Interviewer: The target is an ABM domain-containing protein from Micromonospora: MSVITLTQFTIEPGVAGALRTRHTELVAAIRSATPGLVEARLGSVDEQTWVGIWRWDCAEHLQAARRIAPDLPETAAAFSLARAITADDVAVVDEH

The starting antibody Fv is: VH: QVQLQESGPGLVKPSETLSLTCTVSGGFIRNYLFTWIRQPPGKGLEWIGYINLSGRSNYNPSLKSRVTISVDTSKSQFSLKLSSVTAADTAVYYCATAESGGLFPLGALDVWGHGTTVTVSS VL: DIQMTQSPSSVSASVGDRVTITCRASQGISWMLAWYQQKPGKAPKLLIYAASFLQSGVPSRFSGSGSGTDFTLTISSLQPEDFATYYCQQNRDYPWTFGQGTKVEIK

Computed backbone of the complex, before any changes:
Amino acid sequence: MSVITLTQFTIEPGVAGALRTRHTELVAAIRSATPGLVEARLGSVDEQTWVGIWRWDCAEHLQAARRIAPDLPETAAAFSLARAITADDVAVVDEH
Amino acid sequence: QVQLQESGPGLVKPSETLSLTCTVSGGFIRNYLFTWIRQPPGKGLEWIGYINLSGRSNYNPSLKSRVTISVDTSKSQFSLKLSSVTAADTAVYYCATAESGGLFPLGALDVWGHGTTVTVSS
Amino acid sequence: DIQMTQSPSSVSASVGDRVTITCRASQGISWMLAWYQQKPGKAPKLLIYAASFLQSGVPSRFSGSGSGTDFTLTISSLQPEDFATYYCQQNRDYPWTFGQGTKVEIK
Repeated sequence: MSVITLTQFTIEPGVAGALRTRHTELVAAIRSATPGLVEARLGSVDEQTWVGIWRWDCAEHLQAARRIAPDLPETAAAFSLARAITADDVAVVDEH
Repeated sequence: QVQLQESGPGLVKPSETLSLTCTVSGGFIRNYLFTWIRQPPGKGLEWIGYINLSGRSNYNPSLKSRVTISVDTSKSQFSLKLSSVTAADTAVYYCATAESGGLFPLGALDVWGHGTTVTVSS
Repeated sequence: DIQMTQSPSSVSASVGDRVTITCRASQGISWMLAWYQQKPGKAPKLLIYAASFLQSGVPSRFSGSGSGTDFTLTISSLQPEDFATYYCQQNRDYPWTFGQGTKVEIK
């Protein structure tokens, strides 16, 4: 089963453009380094609250990405824009 | 608003098994890392290990042969068993949770129980 | 195991002082470091996660910085309630390890 990861970024509104750019760069770096990232979306709840919604083809590929992601400079570049970050994993139990 | 509370015997005889339970309340059980940490008297903190909801565990190698951590979601509890205890296992034992999710687990222990003192003595 | 070494082991300071505590990892941990405050007889309380993010409900006088091997916790203006022992903790590799602690005493 696929796994969805959610990463919520709380930002100052003036950095939203930078967040979009750095999210794009991070997605490219992850895909270059490790397989299994099927989709990566960045959504906005409001001017301050942005959510990365990433779908992985399996848990094993997510775990492999987790071992390398902290060392990618693109990770720090994206995360440094936030005042706060929260995250969650979502097990898909129903799809239509 | 999750809250944690340790329970179990405060006194354990040498060579026996230390058994503690952590009760989770004030919120739904989520995909946490259900963690045990201990602190010997007057000393610092030592990570014992964790278990996640799928039953995957990670233990401190120094304790791995003696440690079992388990979770019972139906009771909103997780537990620690430490076998063959000695005086060196005397400590305050804390349960704690870490959020697990996203591209990397943040690993920070954001909710702690109050701690329970366990003394290993004849 | 990754060893975490804190400096200083203790500090005595006055209310209003800027207090700086350092934590050094024996090998690179990127940004995967947390800071905790522990008052006597109490459980540790998370202050900072991922090196620099302030935990919800923690006063803004606390801040964290660093990456790689060298990390700093700063209290910009020490308050009487900040008398405690402070611990860093890495979660890059297993086992997760804590620094030995830094005791902050109010002069």

Designer: All structures and binding effects here come from computational prediction, not from measurement.

Interviewer: With each chain numbered sequentially, H: and L: marking the antibody's heavy and light chains, and target residues unprefixed, what do H:R30H and L:S30Y do together?

Designer: They are predicted to be severely damaging. In the parent, the best design so far, H:Arg30 in CDR-H1 forms a salt bridge with Asp88, and L:Ser30 in CDR-L1 hydrogen-bonds to Asp71. Histidine is mostly uncharged and tyrosine far bulkier than serine, so either could be responsible, but the complex is too uncertain to tell.

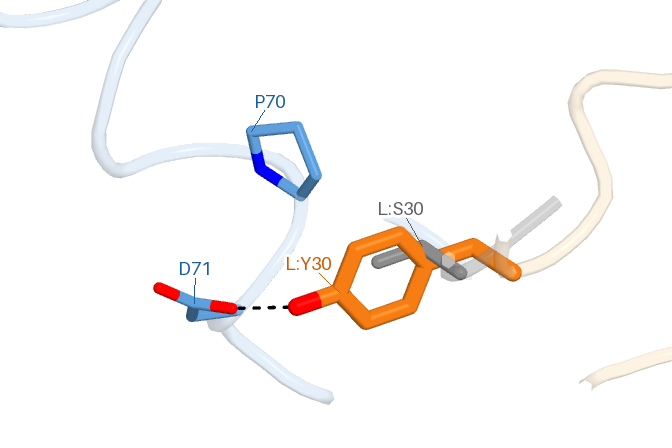
L:S30Y beside Pro70 and Asp71, with the old side chain gray, the new one orange and target residues blue. Dashes in these pictures mark polar contacts in a single prediction; only those that persist from model to model count as bonds in the text.

Interviewer: What about L:R92Y in CDR-L3?

Designer: It is expected to reduce affinity. L:Arg92 makes a salt bridge with Asp71 and a hydrogen bond to the Arg67 backbone. Tyrosine offers just a hydrogen bond to Asp71. Despite added packing elsewhere, this helical patch seems to prefer a positive partner.

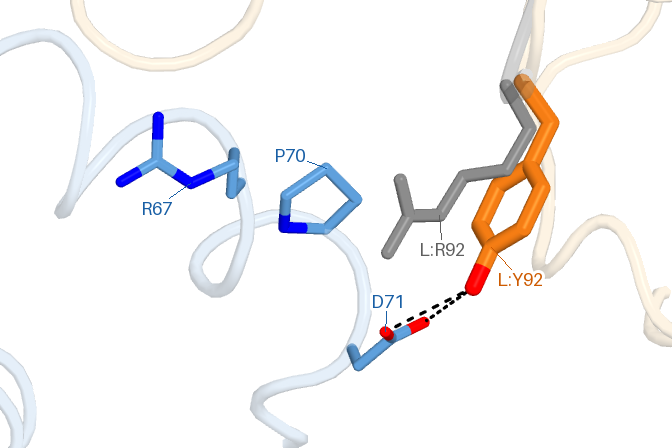
L:R92Y with Arg67, Pro70 and Asp71.

Interviewer: And H:L103I with L:M32E?

Designer: The pair is predicted to be damaging. At H:103 in CDR-H3, both side chains meet Leu26, Ile30, Trp54, Trp56 and Ala69, and L:32 in CDR-L1 still rests against Pro70. Unchanged contacts leave the loss unexplained, though placing a charge against proline could be costly.

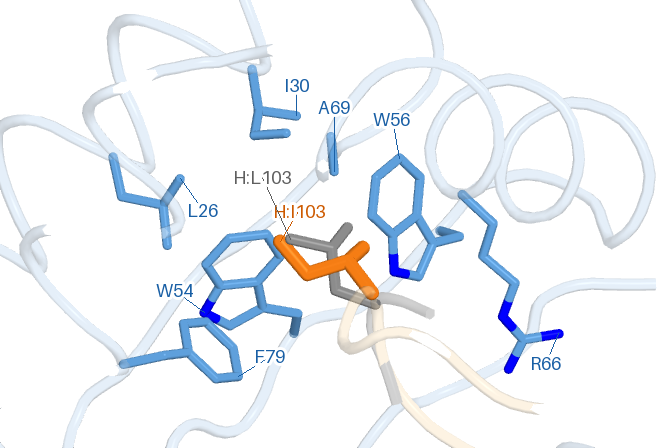
H:L103I among Leu26, Ile30, Trp54, Trp56 and Ala69.

Interviewer: How does H:G102M fare in CDR-H3?

Designer: Affinity is expected to fall. The H:Gly102 backbone hydrogen-bonds to Arg66 and Asp89. Methionine reaches Thr7, Phe79, Ile85 and Ala87 but loses the Asp89 bond. The loop's backbone fit may matter more here than extra hydrophobic contact.

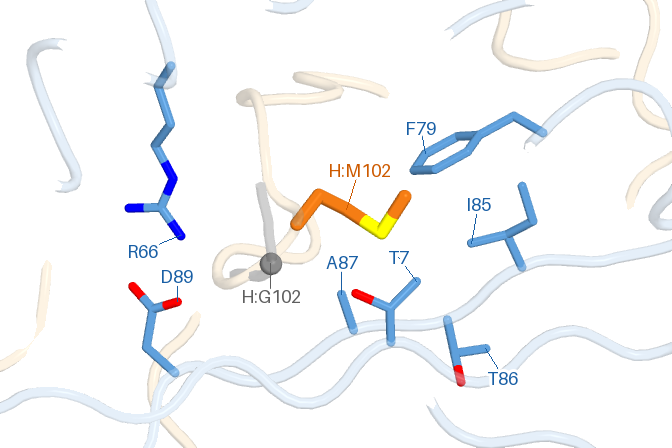
H:G102M with Thr7, Arg66, Phe79, Ile85, Ala87 and Asp89.

Interviewer: Suppose L:Y49I is combined with L:F53Y?

Designer: That is predicted to be highly damaging. The framework residue L:Tyr49 hydrogen-bonds to the Ile85 backbone, which isoleucine's side chain cannot do. L:Phe53 in CDR-L2 lies along Ala82 through Ile85, whereas tyrosine shifts to Ser80, touching it and bonding to its backbone. L:Trp31 also trades Pro70 for Thr75 and Ala76. Losing both holds on the strand is the likely cause.

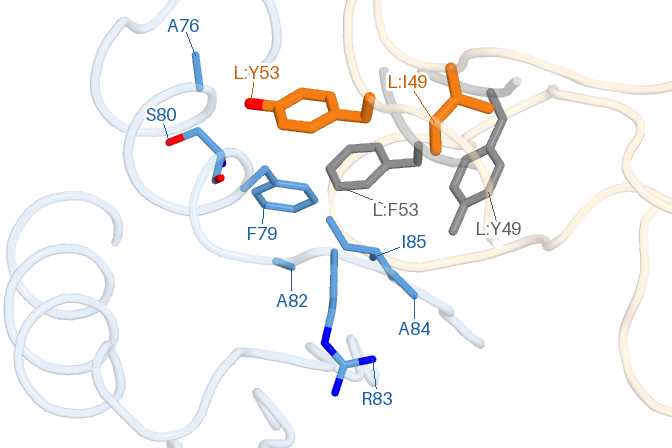
L:Y49I and L:F53Y near Ser80 and Ala82 through Ile85.

Interviewer: What does L:F53M do alone?

Designer: It is expected to reduce affinity. Of the stretch that phenylalanine covers, methionine retains only Ile85, and a new contact between H:Leu106 and Ile85 does not compensate. A flat ring probably covers this strand better than a flexible chain.

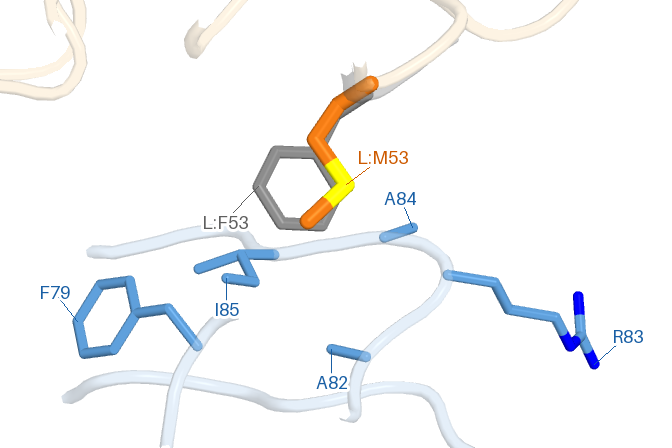
L:F53M beside Phe79 and Ala82 through Ile85.

Interviewer: How about H:L103Y and H:F104Q in CDR-H3?

Designer: A large loss of affinity is predicted. The parent's H:Leu103 sits in the hydrophobic pocket at Trp54 and Trp56, while H:Phe104 contacts Thr75 and Phe79. The new design has no reliable placement. Tyrosine may crowd the pocket, or glutamine may be too polar for its surroundings.

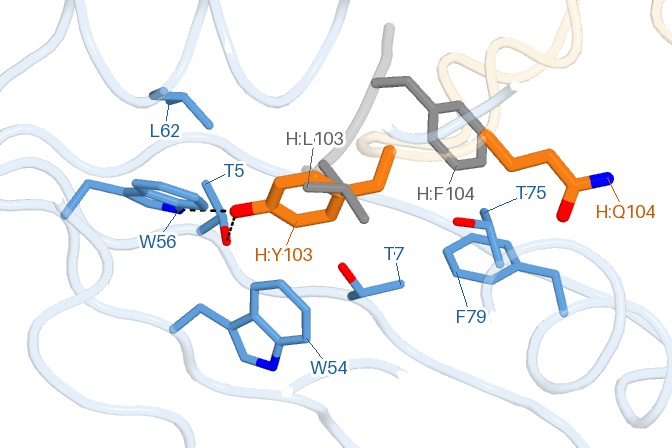
H:L103Y and H:F104Q with Trp54, Trp56, Leu62, Thr75 and Phe79.

Interviewer: What happens with L:S30T and L:S52R?

Designer: They are predicted to be advantageous, and this design becomes the parent. L:Thr30 exchanges serine's hydrogen bond to Asp71 for packing against Pro70 and Asp71. In CDR-L2, L:Ser52 has no consistent contact, but arginine reaches the backbone of Phe79 and Ser80. Its long hydrogen-bond donor plausibly suits the carbonyls at this helix end, though either substitution may contribute.

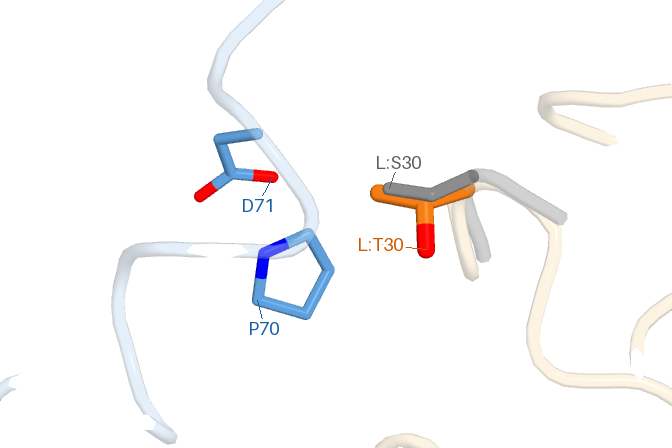
L:S30T with Pro70 and Asp71.

Interviewer: On that parent, what do H:S100E and L:W31Y do?

Designer: Together they are expected to enhance affinity, so both are carried forward. H:Ser100 in CDR-H3 only grazes Arg66 and Asp89. Glutamate forms a salt bridge with Arg66 and a hydrogen bond to Gln63, albeit close to the negative Asp89. In CDR-L1, L:Tyr31 keeps tryptophan's contacts with Pro70 and Thr75 and adds Phe79, while L:Thr30 lets go of Asp71. Charge pairing and aromatic contact could both help.

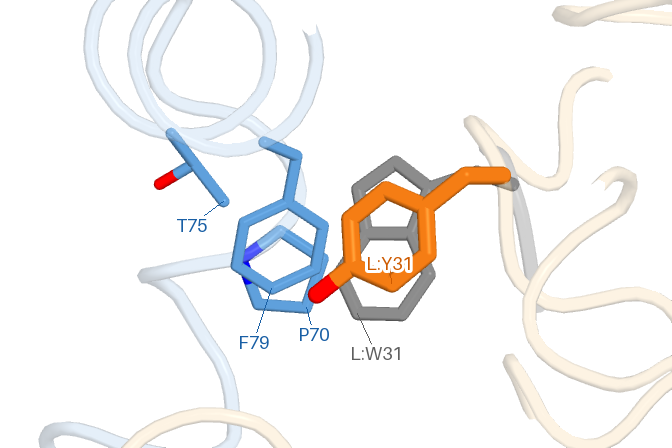
L:W31Y with Pro70, Thr75 and Phe79.

Interviewer: What is the effect of H:F104I?

Designer: It is predicted to be tolerated, with no clear gain, so the parent stays. Phenylalanine contacts only Phe79 in this parent, and isoleucine adds Ala69, Pro70 and Thr75. However, L:Tyr31 loses Pro70, Thr75 and Phe79, suggesting that the two loops trade coverage of one surface.

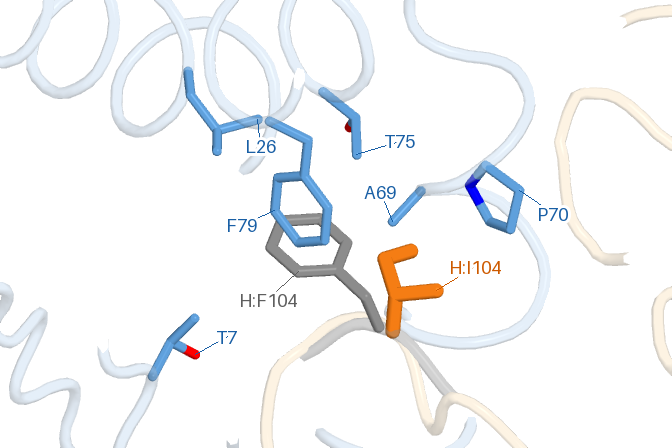
H:F104I with Ala69, Pro70, Thr75 and Phe79.

Interviewer: And H:F104L with L:T30S?

Designer: Expected affinity is about the same, and neither is kept. Leucine holds Phe79 and adds Ile85. Serine still touches Pro70 and hydrogen-bonds to its backbone, while H:Asn31 loses a bond to the Asp89 backbone. Apparently H:104 can be aliphatic, and L:30 accepts either small hydroxyl side chain.

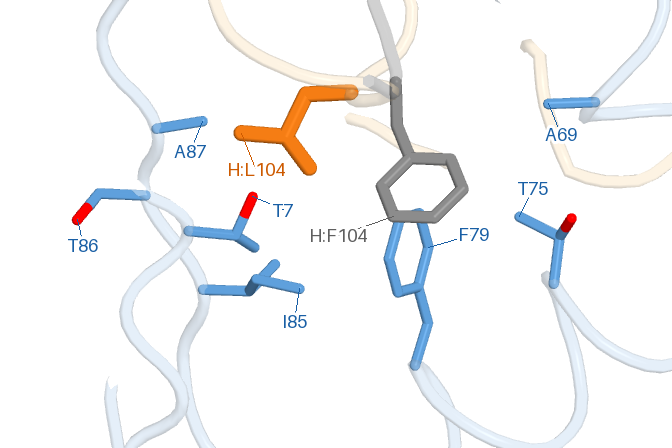
H:F104L with Phe79, Ile85 and nearby target residues.

Interviewer: What about H:G101M in CDR-H3?

Designer: The substitution is predicted to be damaging. Glycine merely brushes Arg66 and Ala87 through Asp89, and methionine presses against the latter stretch. But the H:Glu100 salt bridge to Arg66 disappears, as do the bonds from H:Asn31 and L:Arg92 to the target backbone. The added bulk probably displaces better interactions.

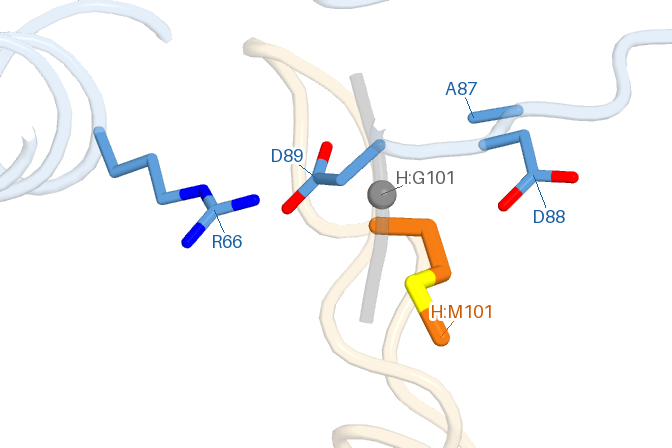
H:G101M with Arg66, Ala87, Asp88 and Asp89.

Interviewer: How do H:E100D and H:F104G compare with the parent?

Designer: They are expected to reduce affinity sharply. The shorter aspartate still pairs with Arg66 and remains near Asp89, but misses Gln63. Glycine gives up Phe79 and scarcely meets Arg66, and H:Leu103 loses Ala65. Removing a large hydrophobic side chain is a plausible cause, although the two effects cannot be separated.

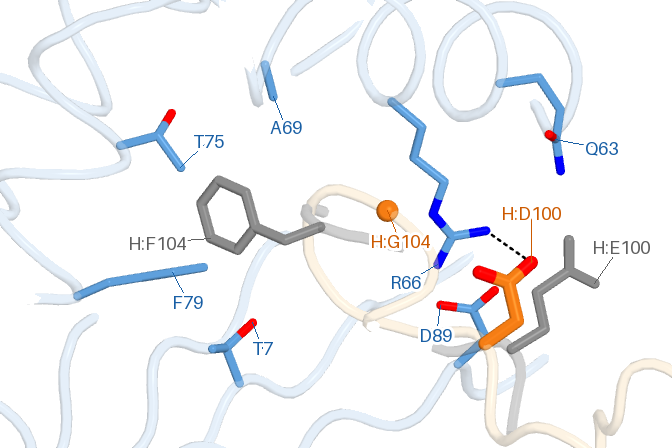
H:E100D and H:F104G with Gln63, Arg66, Phe79 and Asp89.

Interviewer: What does H:L103V do?

Designer: It is predicted to be advantageous and gives the new parent. Valine keeps Trp54, Trp56 and Ala65, gives up Ile30 and Ala69, and gains Leu62. Nearby, H:Pro105 now meets Pro70, and H:Leu106 meets Phe79 and Ile85, although the H:Asn31 bond to Asp89 and the L:Tyr31 contact with Thr75 are lost. A smaller residue in the pocket may let the whole loop settle more closely.

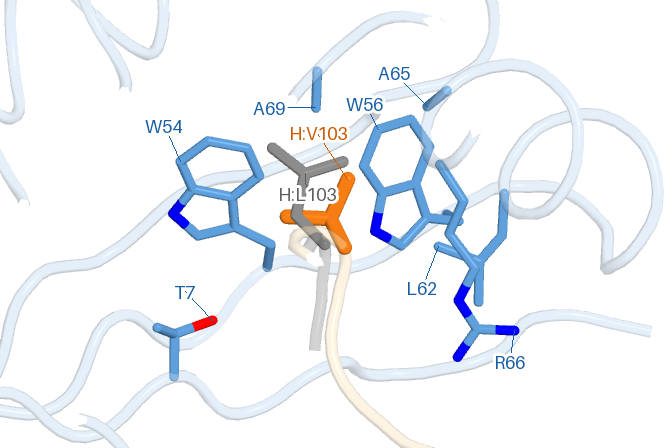
H:L103V with Trp54, Trp56, Leu62, Ala65 and Ala69.

Interviewer: From there, what about H:F104S and L:Y49L?

Designer: The prediction is that they are very damaging. H:Phe104 now spans Leu26, Ala69, Thr75 and Phe79, of which serine retains only Phe79. Leucine at L:49 loses the hydrogen bond to Ile85 and has no stable contact. H:Val103, L:Tyr31 and L:Arg52 each lose a contact too. Reduced hydrophobic burial and the missing tyrosine hydroxyl may both matter.

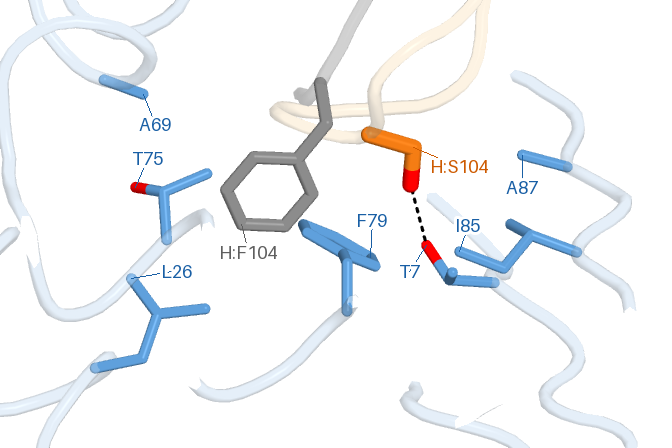
H:F104S with Leu26, Ala69, Thr75 and Phe79.

Interviewer: And L:F53W with L:R92E?

Designer: Affinity is expected to drop steeply. Tryptophan preserves phenylalanine's contacts with Phe79 and Ala82 through Ile85, adding a hydrogen bond to the Arg83 backbone. Glutamate loses both of arginine's interactions and puts a negative charge beside Asp71. Repulsion is the likelier cause, consistent with L:R92Y, but tryptophan's own effect is unknown.

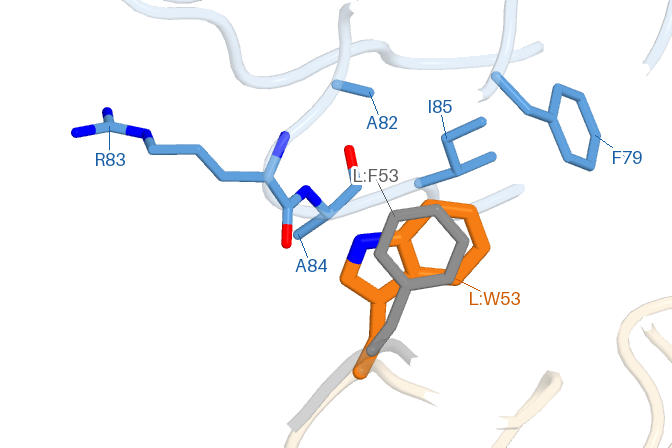
L:F53W along Phe79 and Ala82 through Ile85.

Interviewer: What about H:R56P in CDR-H2?

Designer: It is predicted to be tolerated, with little change, and is not kept. Arginine only skims Gln63 and proline makes no lasting contact, so this position seems peripheral.

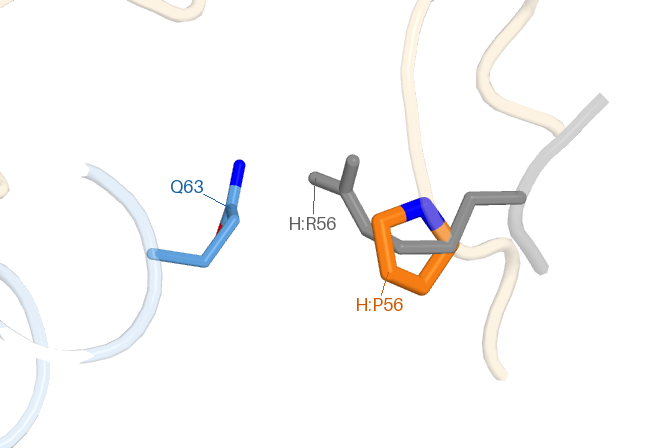
H:R56P near Gln63.

Interviewer: Which design is best overall?

Designer: The one carrying H:S100E, H:L103V, L:S30T, L:W31Y and L:S52R. It has a confidently modelled interface and is predicted to bind much better than the start. Its sequence is: VH: QVQLQESGPGLVKPSETLSLTCTVSGGFIRNYLFTWIRQPPGKGLEWIGYINLSGRSNYNPSLKSRVTISVDTSKSQFSLKLSSVTAADTAVYYCATAEEGGVFPLGALDVWGHGTTVTVSS VL: DIQMTQSPSSVSASVGDRVTITCRASQGITYMLAWYQQKPGKAPKLLIYAARFLQSGVPSRFSGSGSGTDFTLTISSLQPEDFATYYCQQNRDYPWTFGQGTKVEIK

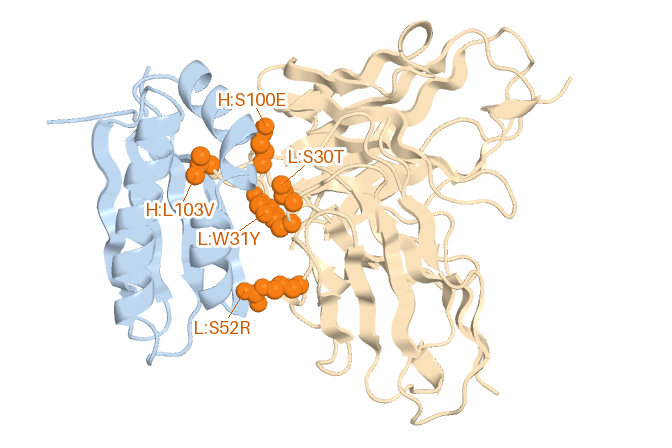
The final complex, with the target pale blue, the binder pale orange and side chains that differ from the start as orange spheres.

Interviewer: What does this target want from a binder?

Designer: The predictions favor a hydrophobic CDR-H3 tip, with compact valine at H:103 against Trp54 and Trp56, and phenylalanine, isoleucine or leucine at H:104 against Phe79. H:Pro105 and H:Leu106 extend that surface. Glycine is preferred over methionine at H:101 and H:102, where the loop runs close to Arg66 and Asp89.

On the light chain, they favor a small hydroxyl residue at L:30 and an aromatic at L:31 near Pro70, with L:Tyr49 bonding to the Ile85 backbone and L:Phe53 covering the strand. Positive charges at L:92 and H:30 pair with Asp71 and Asp88. L:Arg52, H:Glu100 and L:Tyr31 belong to favored pairs, so their individual worth is uncertain.

The predictions argue against removing or reversing the charge at L:92, and against methionine at L:53. From combined substitutions, they also caution against tyrosine at H:103, a tiny or polar residue at H:104, and an aliphatic one at L:49. Extra contacts are a poor guide when they cost existing hydrogen bonds or salt bridges.